A nanobody against a Rhizobium DUF6894 protein

The target is a DUF6894 domain-containing protein from Rhizobium, and the sequence used here may be just one domain of it.

Target sequence: MKRYFFHVRNGPIFFQDLEGSIVKDLEAAIDEAQRSVKEIVADSTASGKPIGGQQFEIVDEAGIVWAIIQFKAFIPHSGAEALEWI

The binding site spans a helix, the neighboring strands and their loops. It mixes hydrophobic side chains with acidic and polar ones. The binder is a nanobody of 125 residues that approaches with all three of its CDR loops.

Starting nanobody: QVQLVESGGGLVQAGGSLRLACIASGRSLSSLVLAWFRQAPGKEREFVAAIRWRFGPTYYGESVKGRFTISRDNAKNTVYLQMNRLKPEDTAVYFCAADNAAALTEEELAEARFWGQGTQVTVSS

Both chains are numbered sequentially, with no antibody numbering scheme. The structures here are models, so read every effect on binding as a prediction, not a measurement. Each round makes substitutions in the template, the best nanobody so far, and is judged against it.

1. In CDR2, Y59 rests on target F15. In CDR3, N100 hydrogen-bonds to target D43 and the backbone of target I40. What happens with Y59F/N100D? The pair is predicted to diminish binding severely, and no reliable binding arrangement emerges. An aspartate might be repelled by D43 and cannot donate hydrogen bonds as asparagine does, but this round cannot separate the substitutions.

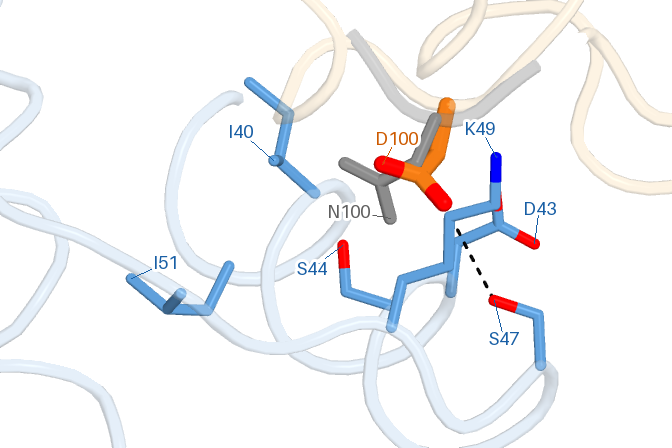
N100D near target I40, D43, S44 and K49, with the old side chain gray, the new one orange and target residues blue. Here and below, any dashes link polar atoms that lie close in one sampled model; some don't hold up in repeat predictions, and the text doesn't count them.

2. P57 in CDR2 lies against target V8, F15, Q16 and D17. How does P57Y/N100I fare, which also replaces the hydrogen-bonding N100? It is inferior by the score. The nanobody shifts, Y57 keeps only F15, and I100 touches target I40 and D43 without hydrogen bonds. Losing either the proline's fit or the polar anchor could be responsible.

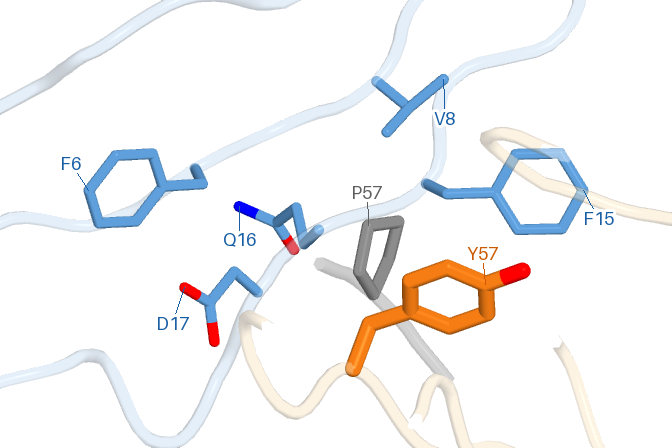
P57Y beside target F6, V8, F15, Q16 and D17.

3. What about Y59F alone, which removes just a hydroxyl from the ring lying on target F15? This is expected to hurt. F59 still meets F15, so its contacts offer no clear explanation. The loss is smaller than in round 1, suggesting that N100D added to the damage there.

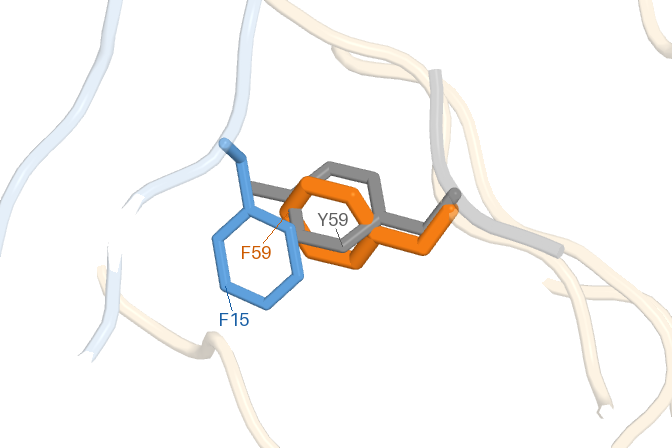
Y59F next to target F15.

4. G56 in CDR2 only grazes target F6 and D17. What does G56L do? It is computed to be strongly unfavorable, and the model finds no dependable way to dock the nanobody. This position may lack room for a side chain, or the loop may need backbone angles that suit only glycine.

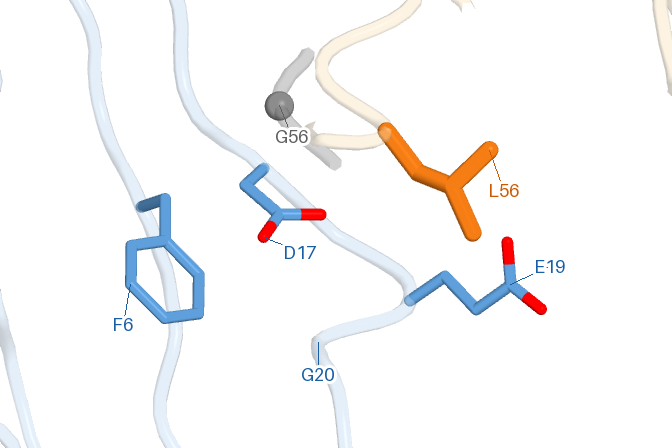
G56L laid onto the template's pose, near target F6, D17, E19 and G20.

5. In CDR2, R54 forms salt bridges with target E32 and E39, touches target S36 and lies near the positive target R35. Its neighbor F55 nestles among target F6, E32, A33, S36 and F56. Where does R54S/F55I lead? The variant is superior by the score and becomes the template. S54 makes little contact, while I55 keeps the phenylalanine's partners. In CDR1, R27 gains a salt bridge to target D43, and S31 settles against target I40 and D43. Removing a bulky cation near R35 may let the loops seat better, though either substitution could be contributing.

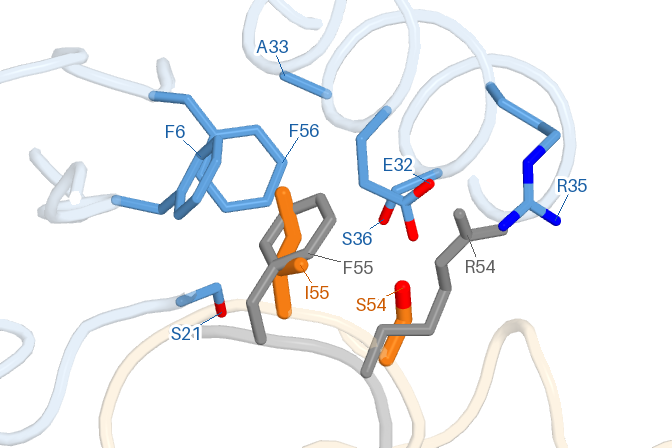
R54S/F55I among target F6, E32, A33, R35, S36 and F56.

6. Y59 still lies on target F15. How does a flexible, charged replacement, Y59K, compare? It is predicted to be harmful. Lysine also reaches F15, while binder T105 loses target I13. Since phenylalanine and lysine both fall short, the tyrosine's ring and hydroxyl may matter together, in a way these contacts do not reveal.

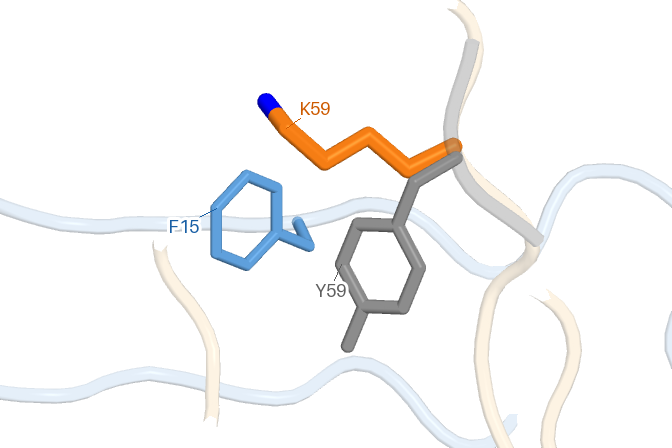
Y59K next to target F15.

7. The small A101 in CDR3 sits against target I40. What follows from A101F? Predicted binding diminishes sharply. F101 holds no stable contact with the target, and binder P57 and T105 lose target D17 and I13, respectively. The space beside I40 probably fits a methyl group but not a ring.

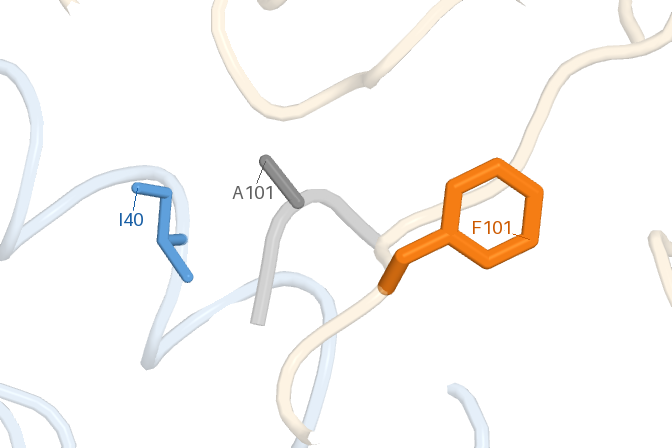
A101F with target I40.

8. R27 pairs with target D43, and G56 skims target F6, D17 and F56. What is the effect of R27K/G56S? The pair is expected to hurt badly. K27 loses the salt bridge, S56 only brushes D17, and binder P57 lets go of target Q16. Round 4 makes the loss of glycine a plausible cause, although the lysine cannot be cleared here.

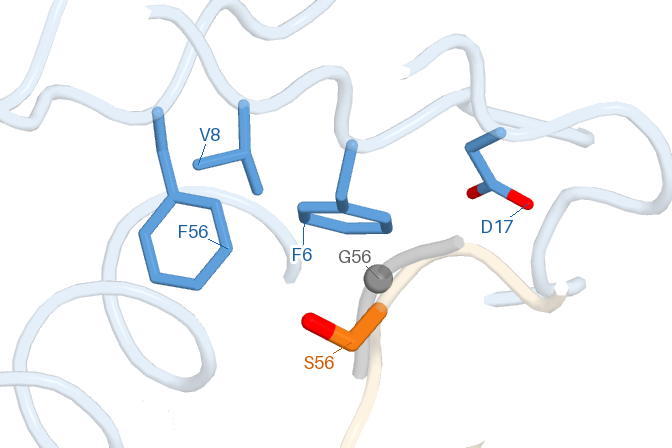
G56S near target F6, V8, D17 and F56.

9. R52 in CDR2 leans on target F56 and has no salt bridge. What does R52M bring? It is predicted to boost binding, and it joins the template. M52 lies against target V8 and F15. Binder A50 also reaches F15, binder T58 makes a backbone-to-backbone hydrogen bond with target Q16, and binder S31 hydrogen-bonds to target D43. A neutral, flexible chain likely suits this hydrophobic strand surface better than an unpaired charge.

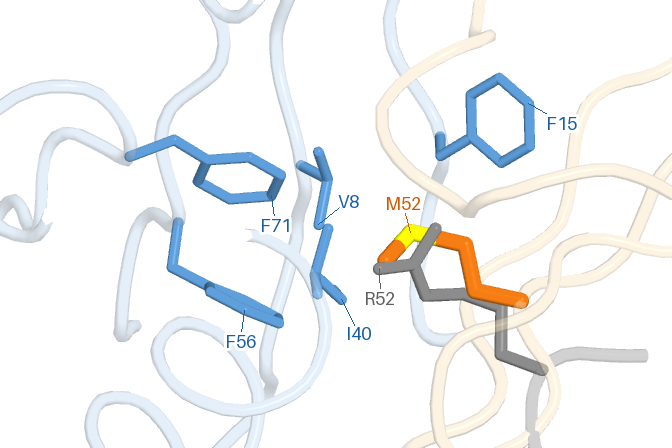
R52M among target V8, F15, I40, F56 and F71.

10. In CDR3, D99 forms a salt bridge with target K49, while E108 has no lasting partner on the target. How does D99S/E108R turn out? The score is essentially level, so the template stays. S99 loses contact, and R108 only grazes target K49, P50 and Q54. The bridge seems dispensable, unless the two changes offset each other.

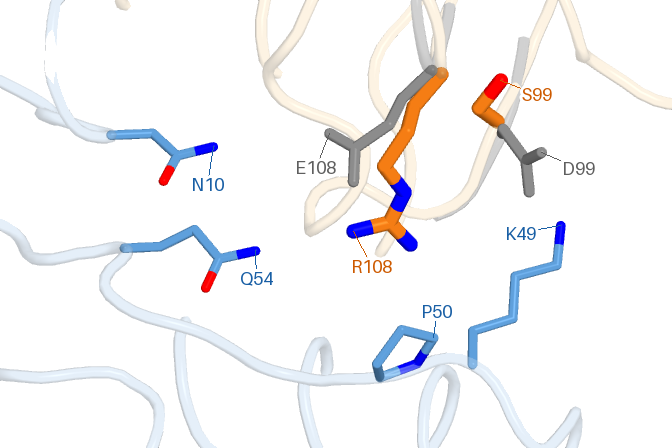
D99S/E108R near target N10, K49, P50 and Q54.

11. What if D99E keeps the charge facing target K49 but lengthens the side chain? This is computed to be neutral and is not kept. E99 touches K49 without forming the salt bridge, further evidence that this ion pair adds little.

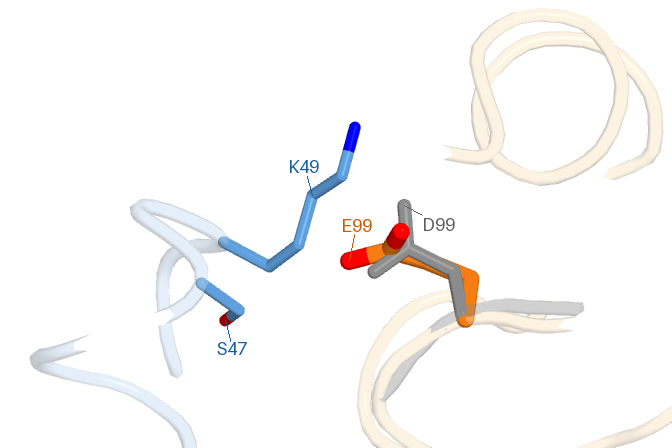
D99E beside target S47 and K49.

12. P57 contacts target F15, Q16 and D17, and L104 in CDR3 contacts target F15 and Q54. What comes of two tyrosines, P57Y/L104Y? The variant is far inferior by the score. Both keep the old partners and add target V8, and Y57 hydrogen-bonds to the F15 backbone. However, binder M52 loses V8, binder A50 loses F15, and binder S31 loses its bond to target D43. The rings may crowd out a better fit. P57Y has now appeared in two unfavorable pairs, but never alone.

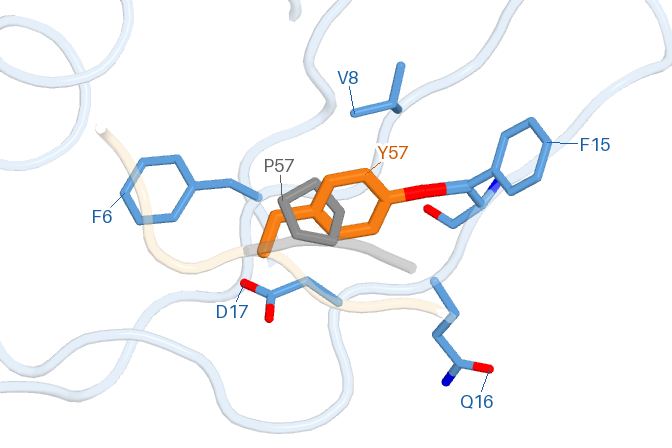
P57Y against target F6, V8, F15, Q16 and D17.

13. S31 touches target E39, I40 and D43, hydrogen-bonding to the last. How does the much larger S31Y behave? It is predicted to be harmless but brings no gain, and S31 stays. Tyrosine keeps all three neighbors, though the hydrogen bond and binder R27's salt bridge to D43 disappear. Its broader surface may make up for them.

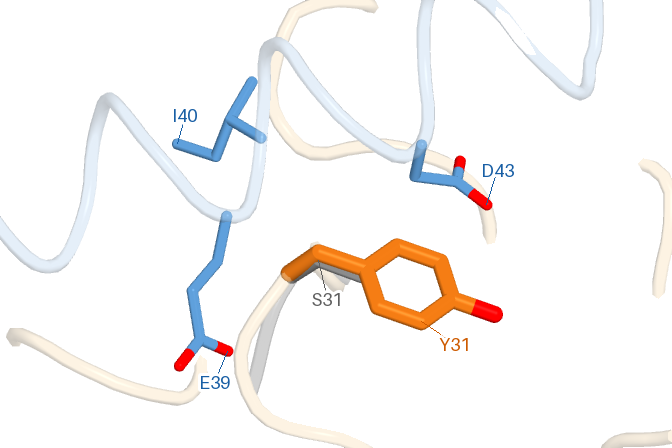
S31Y along target E39, I40 and D43.

14. S54 lies just within reach of target S36. Does S54N change anything? Predicted binding hardly moves, so serine remains. Asparagine only brushes target S36 and E39, suggesting that either modest, uncharged side chain suits this spot.

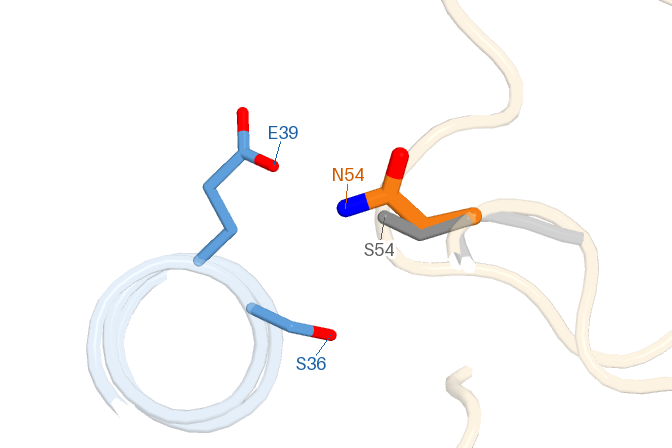
S54N near target S36 and E39.

15. L104 rests on target F15 and Q54. What does L104P do there? It is computed to be unfavorable. Proline keeps both partners and adds target N10, while binder D99 packs less against target K49. The likely cost is in the backbone, where proline restricts the shape of CDR3.

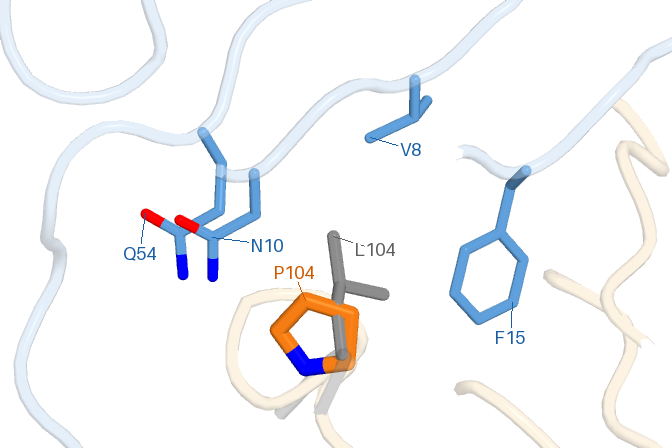
L104P among target V8, N10, F15 and Q54.

16. I55 now touches target F6, S36 and F56. What happens when I55F restores the original residue? This is predicted to be helpful and enters the template. The ring meets target F6, E32, A33 and F56. Binder S54 gains a hydrogen bond to target S36, and binder M52 trades target F15 for F56. An aromatic side chain probably fills this pocket between helix and strands more fully. In hindsight, R54S is the likelier source of the gain in round 5, though it was never tested alone.

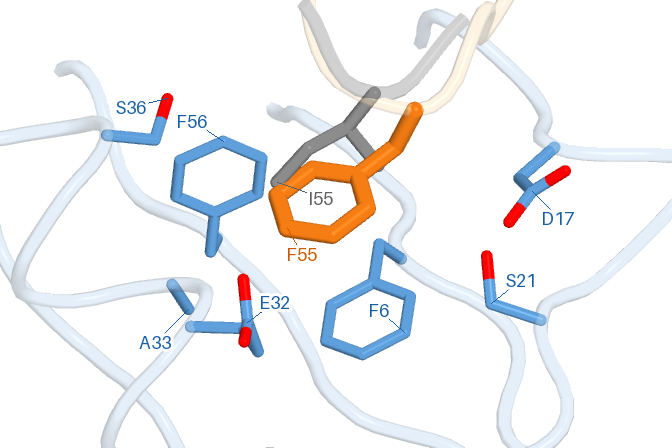
I55F among target F6, E32, A33, S36 and F56.

17. E111 in CDR3 makes a backbone hydrogen bond with target K49. What is the result of shortening it with E111D? The change is expected neither to help nor to hurt, and it is left out. D111 scarcely reaches K49, so this bond appears to carry little weight.

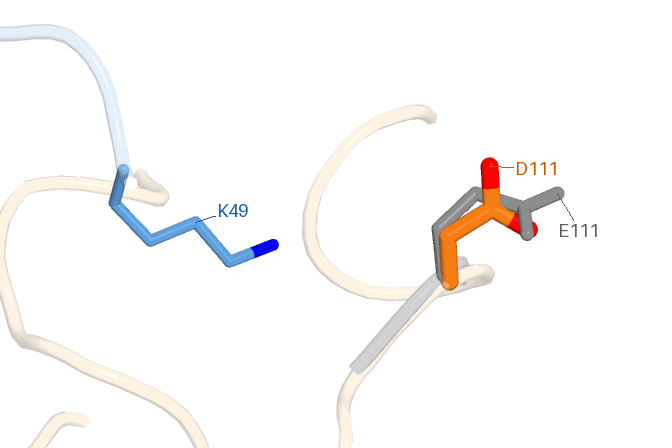
E111D near target K49.

18. How does L104E fare, putting a charge where leucine meets target F15 and Q54? It is about even with the template by the score, and leucine stays. Glutamate keeps both partners, adds target I13 and hydrogen-bonds to target N10. The position seems to accept a flexible chain, polar or not, more readily than proline.

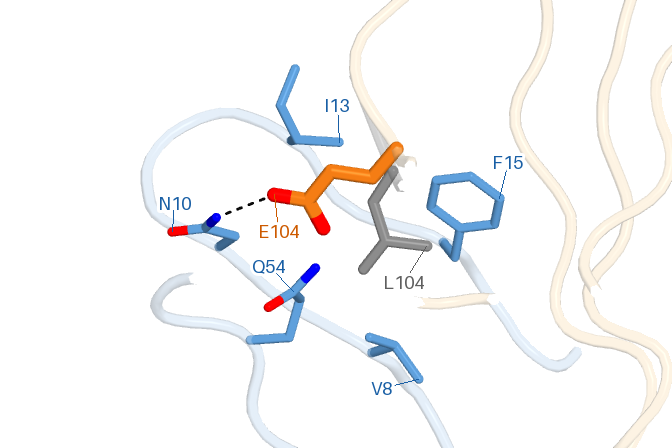
L104E among target V8, N10, I13, F15 and Q54.

19. R27 forms its salt bridge with target D43, and T105 in CDR3 lightly touches target N10 and I13. What does R27H/T105M yield? The pair is computed to make no real difference and is not adopted. H27 loses contact, M105 rests on I13, and binder R113 takes up a salt bridge with D43. The R27 bridge thus looks replaceable, which points further toward G56S as the problem in round 8.

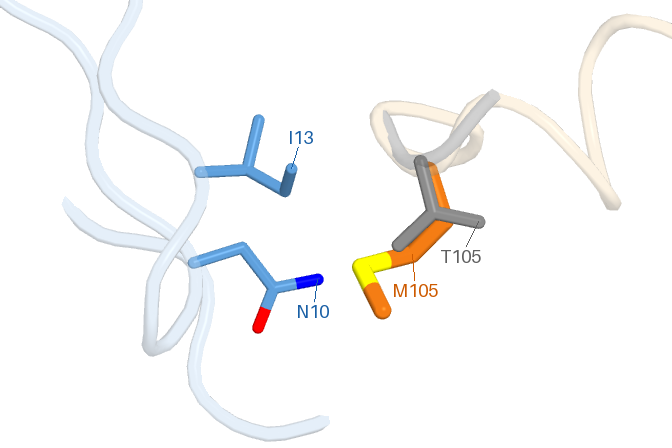
T105M beside target N10 and I13.

The best design is the template from round 16. It differs from the start only by R52M/R54S, yet it is far superior by the score, and its interface is predicted with confidence.

Final nanobody: QVQLVESGGGLVQAGGSLRLACIASGRSLSSLVLAWFRQAPGKEREFVAAIMWSFGPTYYGESVKGRFTISRDNAKNTVYLQMNRLKPEDTAVYFCAADNAAALTEEELAEARFWGQGTQVTVSS

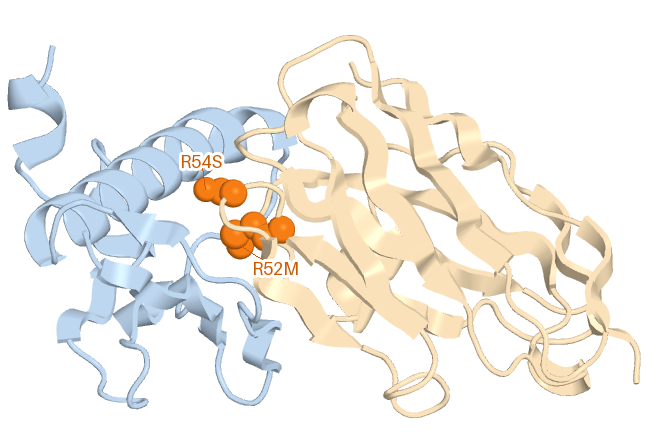
The final complex, with the target pale blue, the nanobody pale orange and the side chains that differ from the start as orange spheres.

What does this target want from a binder? The predictions favor a close-fitting, uncharged stretch of CDR2. That means methionine at binder position 52 against target V8 and F56, a small polar residue at 54 near target S36, and phenylalanine at 55 in the pocket formed by target F6, E32, A33 and F56. They also favor keeping G56, Y59 on target F15 and probably P57, with the T58 backbone bonded to target Q16.

In CDR3, the models favor the small A101 against target I40, a flexible chain at 104 and, on the evidence of paired substitutions, N100 bonded to target D43 and the I40 backbone. Binder positions 31, 99 and 111 appear more forgiving, and individual salt bridges to target D43 and K49 seem to count for little. The predictions argue against arginine at binder position 52 and probably 54, a side chain at 56, bulk at 101, proline at 104, and tyrosines at 57 and 104 together.